Q: The target is the Shigella sonnei surface presentation of antigens protein SpaK: MSNINLVQLVRDSLFTIGCPPSIITDLDSHSAITISLDSMPAINIALVNEQVMLWANFDAPSDVKLQSSAYNILNLMLMNFSYSINELVELHRSDEYLQLRVVIKDDYVHDGIVFAEILHEFYQRMEILNEVL

The starting nanobody, numbered sequentially, is: QVQLVESGGGLVQAGGSLRLSCAASGRTSSIYATGWYRQAPGKQRELVAAIAIFGFTKYGDFVKGRFTISRGNAKNTVYLQMNSLSVEDTAVYYCAAHVNLESRLNWYNPDSYDYWGQGTQVTVSS

Modelled complex:
């Protein structure tokens, strides 16, 4: 059973950070909330199996670029992410995307201040990935 | 605890450019916004520019597009590129950091910033 008001959690987090709410592009009854960013993929936030998931879809790099960046990507993926259910940020590959993904522990999805810290850390991981791709 | 060190100040002729740097150390992962403030003699400290996470920025009205705040590749350094300087830009420029998430950032209020550098002098000569 979920008591999470995801829209309000995200709004409280952005309010705490000082960001304008206009960066949220949640279009009503959809389960995913999107935070739009200027120079990077959007942060997507949704309830999946009653757990809060964050993800960002980077354009899939060429195999050559992936090979040249492999060490830096490995170091990024080895960094601990204490808010995640498995203590890590996950990397998933498809034909179109290299996806950065995390499922957040239930302990941390009830306080906008704590969730702001989570958004900040996820964003920092996105910045690192963006620079190496 | 966060320490902030400004650099890049100096003497420049009107119409010239300077780039200020603010290097942060200590618990830099706790910084949610970094701002540049300035204070001329006899005047109150006023916001020049600030940058928050996600890349959001605010500028003081007097900037009028002349200055640009940005974050460096190392992410522990924030830059203020100042172009088209005039004598009215002469002031001590301070770097400031907001780390306290229990109070919302008010971009234009110095009291929202928890840590301050010692300042760097910018002097614009005619």
């Amino acid at each position: 059973m979920s008591n999470i008001n995801l829209v309000q959690l995200v709004r409280d987090s952005l309010f705490t950070i000082g960001c304008p709410p206009s960066i949220i592009t949640d279009l009503d009854s959809h389960s995913a909330i999107t935070i739009s960013l200027d120079s990077m993929p959007a942060i997507n936030i949704a309830l999946v199996n009653e757990q809060v998931m964050l993800w960002a879809n980077f354009d899939a790099p060429s195999d050559v670029k992936l090979q040249s960046s492999a060490y830096n990507i490995l170091n990024l993926m080895l960094m601990n992410f204490s808010y995640s259910i498995n203590e890590l940020v996950e990397l998933h590959r498809s034909d179109e995307y290299l996806q950065l993904r995390v499922v957040i522990k239930d302990d941390y999805v009830h306080d906008g201040i704590v969730f702001a810290e989570i958004l900040h850390e996820f964003y920092q991981r996105m910045e690192i990935l963006n620079e190496v791709l | 605890q966060v320490q902030l060190v400004e650099s890049g100040g100096g003497l420049v002729q009107a119409g010239g450019s300077l780039r200020l740097s603010c290097a942060a150390s200590g618990r830099t992962s706790s910084i949610y916004a970094t701002g540049w403030y300035r204070q001329a003699p006899g005047k109150q400290r006023e916001l020049v520019a600030a940058i928050a996470i996600f890349g959001f920025t605010k500028y003081g009205d007097f900037v009028k597009g002349r200055f640009t705040i940005s974050r460096g590749n190392a992410k522990n350094t924030v830059y203020l590129q100042m172009n088209s300087l005039s004598v009215e830009d002469t002031a001590v420029y301070y770097c400031a950091a907001h780390v306290n998430l229990e109070s919302r950032l008010n971009w234009y209020n110095p009291d929202s910033y928890d840590y301050w550098g010692q300042g760097t002098q910018v002097t614009v000569s005619s």

A: All structures and binding effects here are computed estimates, and none has been tested experimentally.

Q: What does the binder replacement Tyr32Arg, in CDR1, do in the first trial?

A: Predicted affinity is about the same. Tyr32 rests against target His120; arginine keeps that contact, hydrogen-bonds to the histidine and forms a salt bridge with target Glu117. Binder Leu101 loses its contact with target Thr16, which may offset the gains. Tyr32 stays.

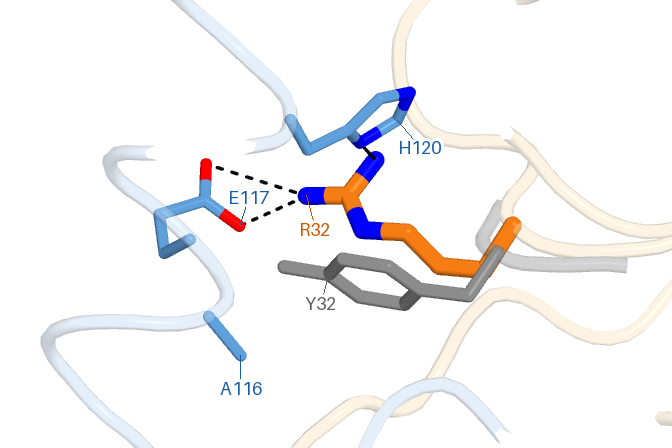
Tyr32Arg beside target Ala116, Glu117 and His120, with the old side chain gray, the new one orange and target residues blue. The close-ups each come from a single predicted structure, whose polar contacts are dashed; only those that persist from model to model count as bonds in the text.

Q: How about Phe56Arg in CDR2 with Leu105Ile in CDR3?

A: The pair is predicted to be tolerated, without benefit, and is not kept. Phe56 lies against target Cys19, Pro20 and Ile23. Arginine retains the first two, plausibly through its long aliphatic stem, and hydrogen-bonds to the backbone of target Gly18. Leu105 only grazes target Thr16 and Ile17, and isoleucine finds no lasting contact, so little seems to be lost there.

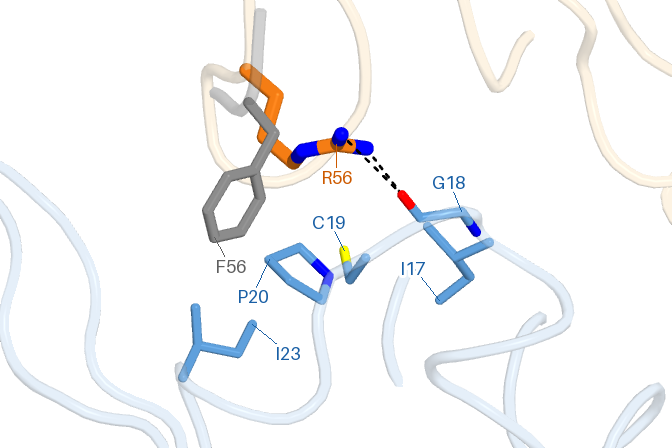
Phe56Arg with target Ile17, Gly18, Cys19, Pro20 and Ile23.

Q: What follows from Ile31His in CDR1 and Trp107Gln in CDR3?

A: Computed binding holds level, so the starting sequence remains the working design. Either residue at binder position 31 merely brushes target His120. Where Trp107 hardly reaches target Gly18, glutamine lies along target Thr16, Ile17 and Gly18 and hydrogen-bonds to the Thr16 backbone. CDR1 gains polar contacts too, but binder Arg104 lets go of target Phe15. New contacts need not add up to a better design.

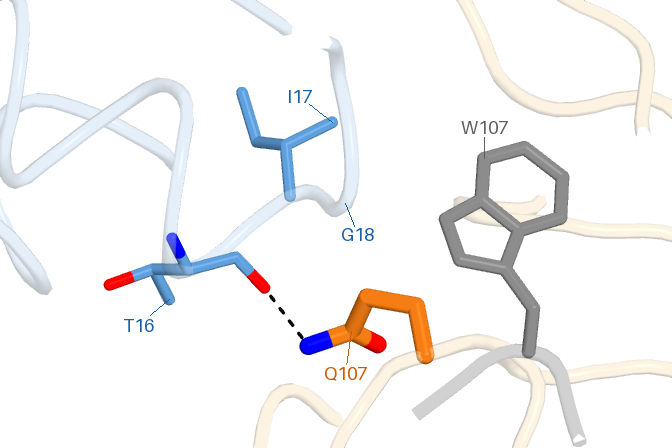
Trp107Gln with target Thr16, Ile17 and Gly18, the old binder superimposed on the new pose.

Q: And Leu101Thr alone, in CDR3?

A: The design ranks far lower, and Leu101 stays. Leucine sits against target Thr16, whereas the threonine variant cannot be placed reliably on the target, leaving no new contacts to interpret. A shorter, more polar side chain may remove nonpolar support that positions CDR3.

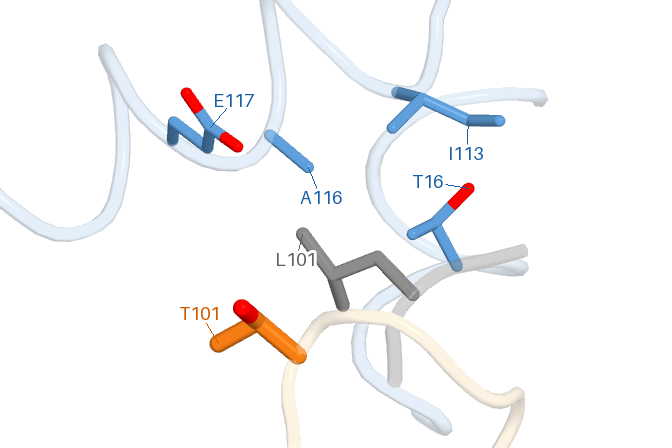
Leu101Thr with target Thr16, Ile113, Ala116 and Glu117.

Q: What happens with Ser103Gly and Leu105Phe, both in CDR3?

A: Predicted affinity increases, and both replacements enter the working design. Phe105 settles against target Gly18, where leucine only skimmed target Thr16 and Ile17. Binder position 103 remains at the fringe of target Thr16. Elsewhere, binder His98 gains a hydrogen bond to the target Thr16 backbone, while binder Arg104 loses one to the target Phe15 backbone. A flat ring may suit the exposed backbone at target Gly18, and Gly103 may let the loop bend more easily, but their effects are not separated.

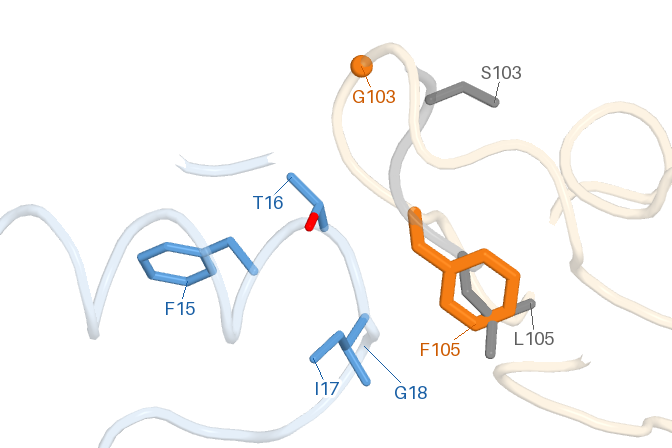
Leu105Phe and Ser103Gly with target Phe15, Thr16, Ile17 and Gly18.

Q: How does that design respond to Tyr32Phe plus Ile53Phe, in CDR2?

A: It ranks about the same, and neither replacement is adopted. Phe32 keeps tyrosine's contact with target His120 and adds target Ile17 and Glu117. Phe53 keeps isoleucine's contacts with target Ile17 and His120 and extends to Leu119 and Tyr123. The rings appear to fit, but binder His98 loses its hydrogen bond to target Thr16 and binder Phe56 leaves target Pro20, perhaps cancelling any benefit.

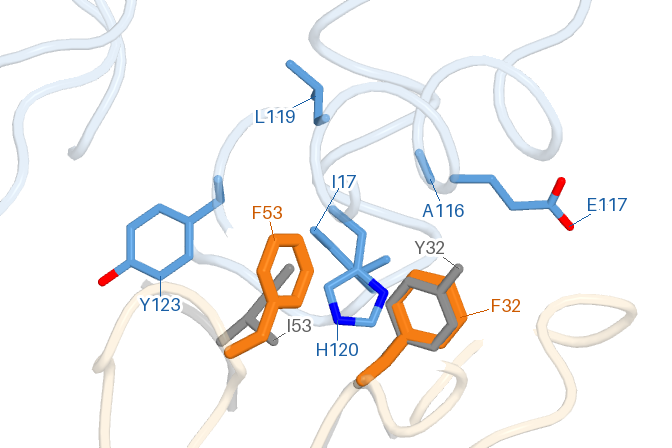
Ile53Phe and Tyr32Phe with target Ile17, Ala116, Glu117, Leu119, His120 and Tyr123.

Q: What about Lys58Met in CDR2 together with Glu102Thr in CDR3?

A: Computed binding goes up sharply, and both are carried forward. The direct contacts hardly explain so large a change. Neither lysine nor methionine at binder position 58 steadily touches the target, and Thr102 only brushes target Thr16 and Ile113, much as glutamate brushed Ile113. Elsewhere, the binder's Gly103 backbone gains a hydrogen bond to target Thr16, and its Phe54 reaches target Ile23. Removing one or both charges may help the loops settle, though neither replacement can be credited alone.

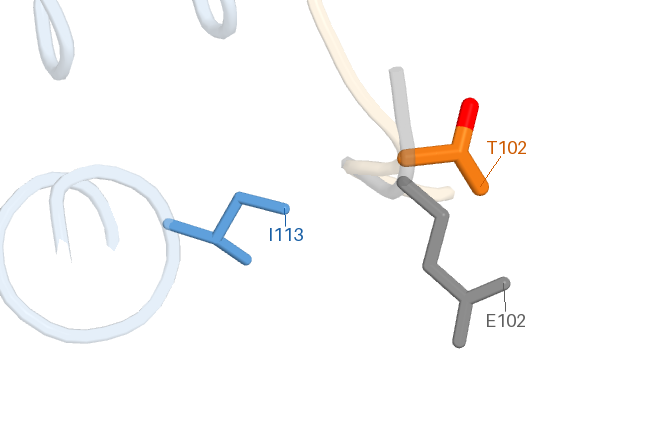
Glu102Thr beside target Ile113.

Q: What does Tyr32Phe do when paired with Phe105Leu?

A: Predicted affinity is far lower, so the pair is dropped. In the working design, Tyr32 contacts target Ile17 and His120, while Phe105 covers target Gly18 and shares a backbone-to-backbone hydrogen bond with target Phe15. The variant has no dependable modelled placement. Since Tyr32Phe was tolerated earlier, suspicion falls on losing the ring at 105, although that trial had a different partner replacement and background.

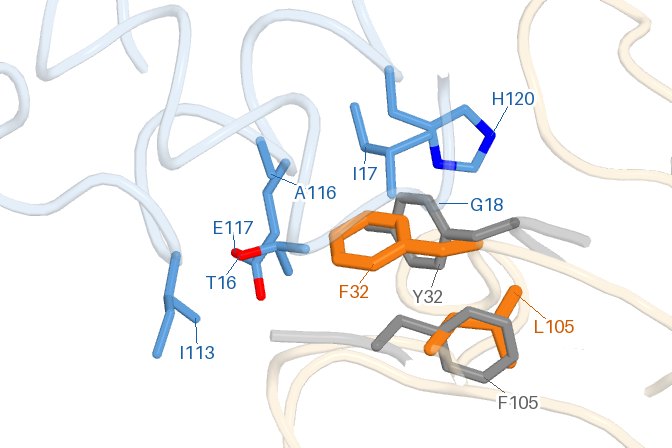
Tyr32Phe and Phe105Leu with target Thr16, Ile17, Gly18, Ile113, Ala116, Glu117 and His120.

Q: How does Phe54Met, in CDR2, fare?

A: It is predicted to be damaging, and Phe54 stays. The ring occupies a hydrophobic pocket formed by target Leu14, Cys19, Ile23, Ile35, Leu37, Ile43, Leu119 and Tyr123. Methionine reaches only Leu37 and Tyr123 there. Although also nonpolar, its slim, flexible chain apparently cannot fill the space as the ring does. New salt bridges from binder Arg71 and Lys75 to target Glu127 and Glu131 do not make up the difference.

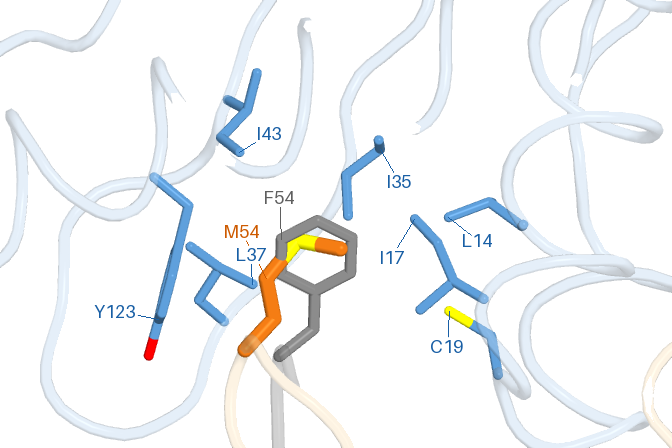
Phe54Met among target Leu14, Ile17, Cys19, Ile35, Leu37, Ile43 and Tyr123.

Q: And the neighbouring replacement, Ile53Met?

A: Predicted affinity decreases, so isoleucine is retained. Methionine preserves the contacts with target Ile17 and His120 and adds both packing and a backbone hydrogen bond to target Tyr123. However, binder Phe56 loses target Cys19, and binder Leu101 loses target Ile113. The local gain may come at the cost of fit across the wider interface.

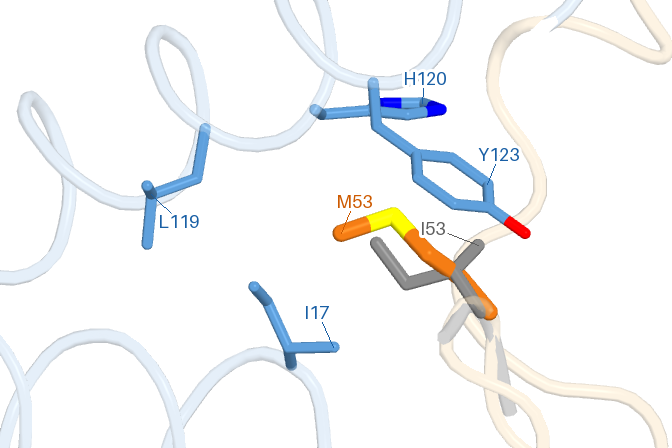
Ile53Met with target Ile17, Leu119, His120 and Tyr123.

Q: What comes of Ala33Ile in CDR1 with His98Tyr in CDR3?

A: Computed binding goes down steeply, and neither is kept. His98 hydrogen-bonds to the backbone of target Thr16 and Ile17; tyrosine keeps the Thr16 bond but only leans against Ile17. Ile33, like alanine, scarcely meets the target. Binder Arg104 and Phe105 also lose their contacts with target Phe15. Added bulk at either position could be pushing CDR3 out of alignment with this stretch.

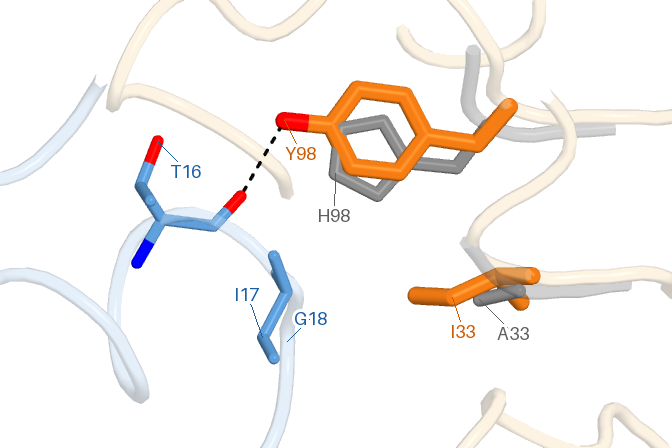
His98Tyr and Ala33Ile with target Thr16, Ile17 and Gly18.

Q: What if Gly103Ser and Phe105Leu restore the starting residues at those positions?

A: The reversal is predicted to be severely damaging and is discarded. Ser103 lacks glycine's backbone hydrogen bond to target Thr16. Leu105 loses the backbone bond to target Phe15 and only skims target Thr16, Ile17 and Gly18. Binder His98 and Leu101 also lose their hold on target Thr16. This suggests that Gly103 and Phe105, as a pair, support the fit of much of CDR3.

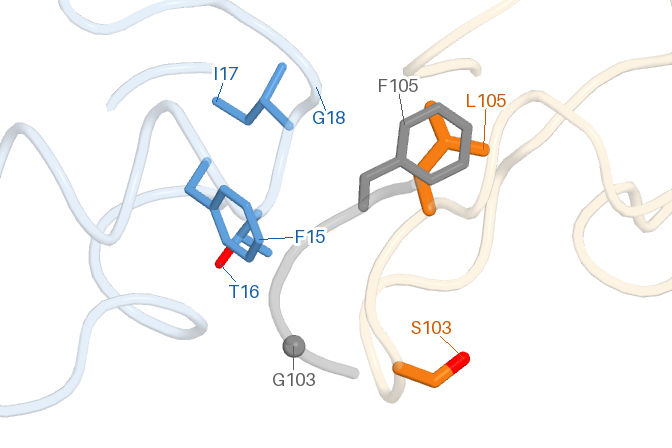
Phe105Leu and Gly103Ser with target Phe15, Thr16, Ile17 and Gly18.

Q: What does Trp107Tyr do in CDR3?

A: Predicted affinity is slightly higher, and Tyr107 joins the working design. Tryptophan by now lies against target Gly18 and hydrogen-bonds to its backbone, and tyrosine does both as well. Each offers an aromatic surface with a hydrogen-bond donor, and the contacts do not explain tyrosine's small edge.

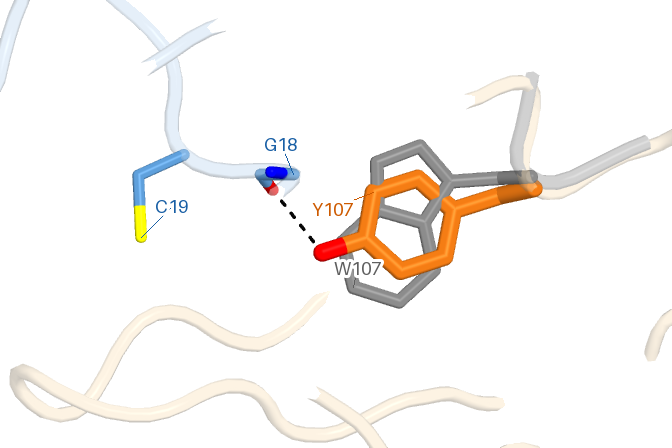
Trp107Tyr beside target Gly18 and Cys19.

Q: How about Arg104Tyr, in the same loop?

A: Computed binding is essentially unchanged, so Arg104 stays. Both side chains rest on target Phe15. Tyrosine adds a hydrogen bond to target Asp12, while binder Phe56 loses contact with target Cys19. The extra bond may be worth little if it merely replaces bonds to water.

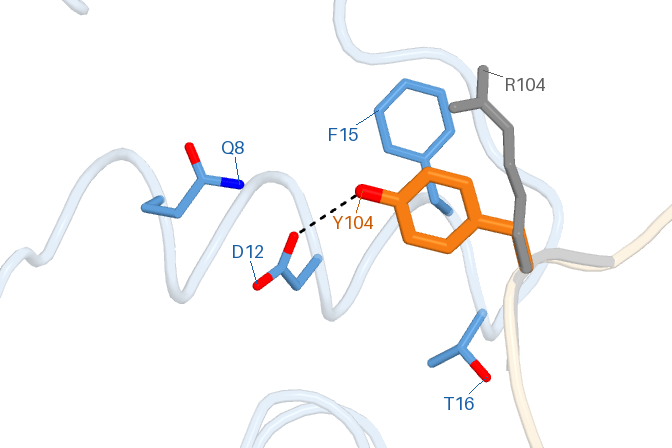
Arg104Tyr with target Gln8, Asp12, Phe15 and Thr16.

Q: And Arg104Phe?

A: It ranks level with the working design and is not adopted. Phenylalanine lies against target Phe15 just as arginine does. With arginine, tyrosine and phenylalanine faring alike, this position seems able to use various large side chains, with no need for a positive charge.

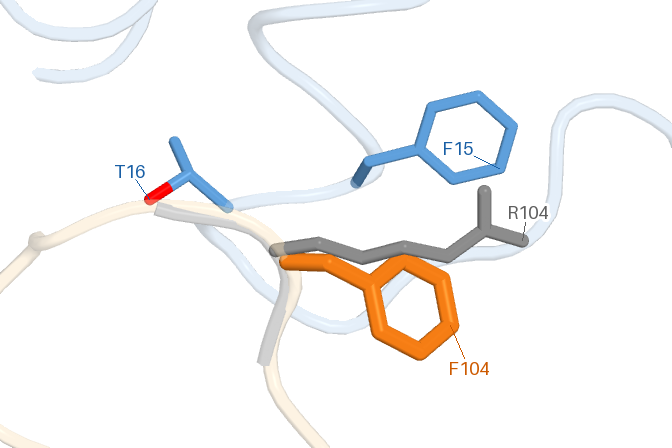
Arg104Phe beside target Phe15 and Thr16.

Q: What results from Ser29Gln in CDR1 with Gly103Thr?

A: Predicted affinity decreases greatly, and both are rejected. Gln29 keeps serine's backbone hydrogen bond to target Gln124 and adds one from its side chain. Thr103 loses glycine's backbone bond to target Thr16, and binder His98 loses its bond to target Ile17. Serine and threonine both forfeit the bond at 103, suggesting a loop shape that favors glycine, though neither replacement is made alone.

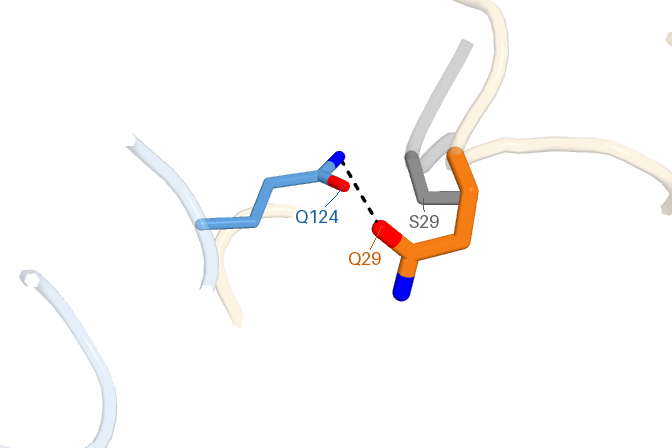
Ser29Gln beside target Gln124.

Q: What happens with Ala52Tyr and Ile53Gln, both in CDR2?

A: The variant ranks far lower, leaving the working design unchanged. Tyr52 presses against target Gly18, Cys19 and Pro20, a stretch that alanine hardly reaches. Gln53 keeps target Ile17 and His120, hydrogen-bonds to the latter, and trades target Tyr123 for Cys19. Meanwhile binder Phe54 loses target Leu14 and Leu119. Bulk at 52, polarity at 53 or both may partly unseat that ring from its pocket.

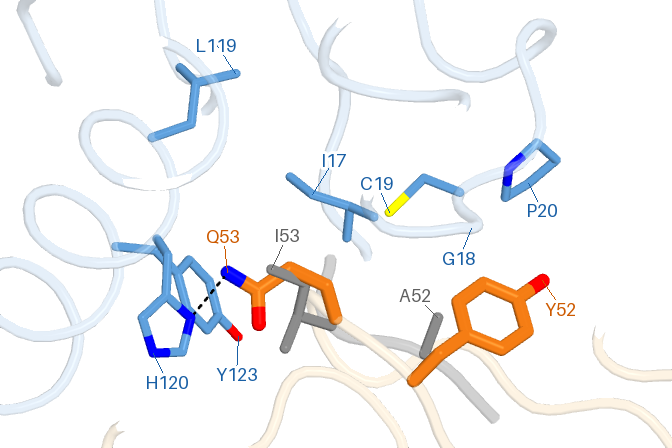
Ile53Gln and Ala52Tyr with target Ile17, Gly18, Cys19, Pro20, Leu119, His120 and Tyr123.

Q: Which design is best overall?

A: The one carrying Lys58Met, Glu102Thr, Ser103Gly, Leu105Phe and Trp107Tyr. Its predicted affinity is far higher than the starting design's, and its interface is modelled with confidence. Its sequence is: QVQLVESGGGLVQAGGSLRLSCAASGRTSSIYATGWYRQAPGKQRELVAAIAIFGFTMYGDFVKGRFTISRGNAKNTVYLQMNSLSVEDTAVYYCAAHVNLTGRFNYYNPDSYDYWGQGTQVTVSS

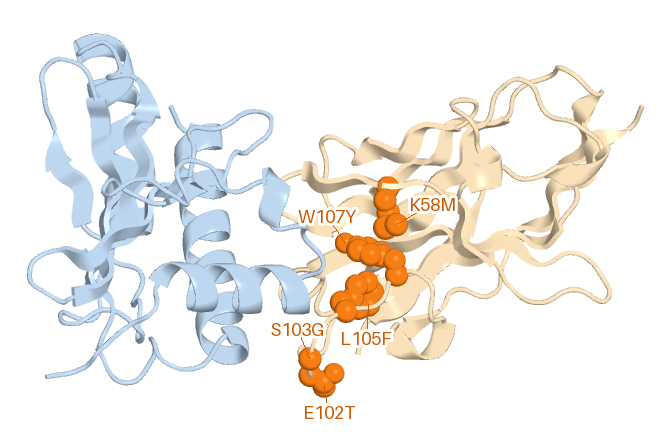
The final complex, with the target pale blue, the binder pale orange and side chains that differ from the start as orange spheres.

Q: What does this target want from a binder?

A: The predictions favor a hydrophobic anchor in CDR2 and a CDR3 that follows the target's backbone from Phe15 to Gly18. The anchor is binder Phe54, whose ring fills the pocket around target Leu37 and Tyr123 better than methionine does. Beside it, they favor a small Ala52 and Ile53, with Tyr32 covering target Ile17 and His120.

In CDR3, they favor His98 for hydrogen bonds to the target backbone, nonpolar Leu101 against target Thr16 and Ile113, and Gly103 paired with aromatic Phe105. Tyrosine has a slight edge over tryptophan at 107. Uncharged Met58 and Thr102 are strongly favored as a pair despite little direct contact. Binder positions 32, 56 and 104 accept both aromatic residues and arginine in at least some backgrounds.

The changes predicted to be worth avoiding are methionine at 53 or 54, threonine at 101, and the combinations that replace Gly103 or Phe105, enlarge 33 and 98, or put bulk at 52 beside a polar 53. Extra salt bridges and hydrogen bonds bring no predicted rescue when the pocket or the CDR3 fit is disturbed.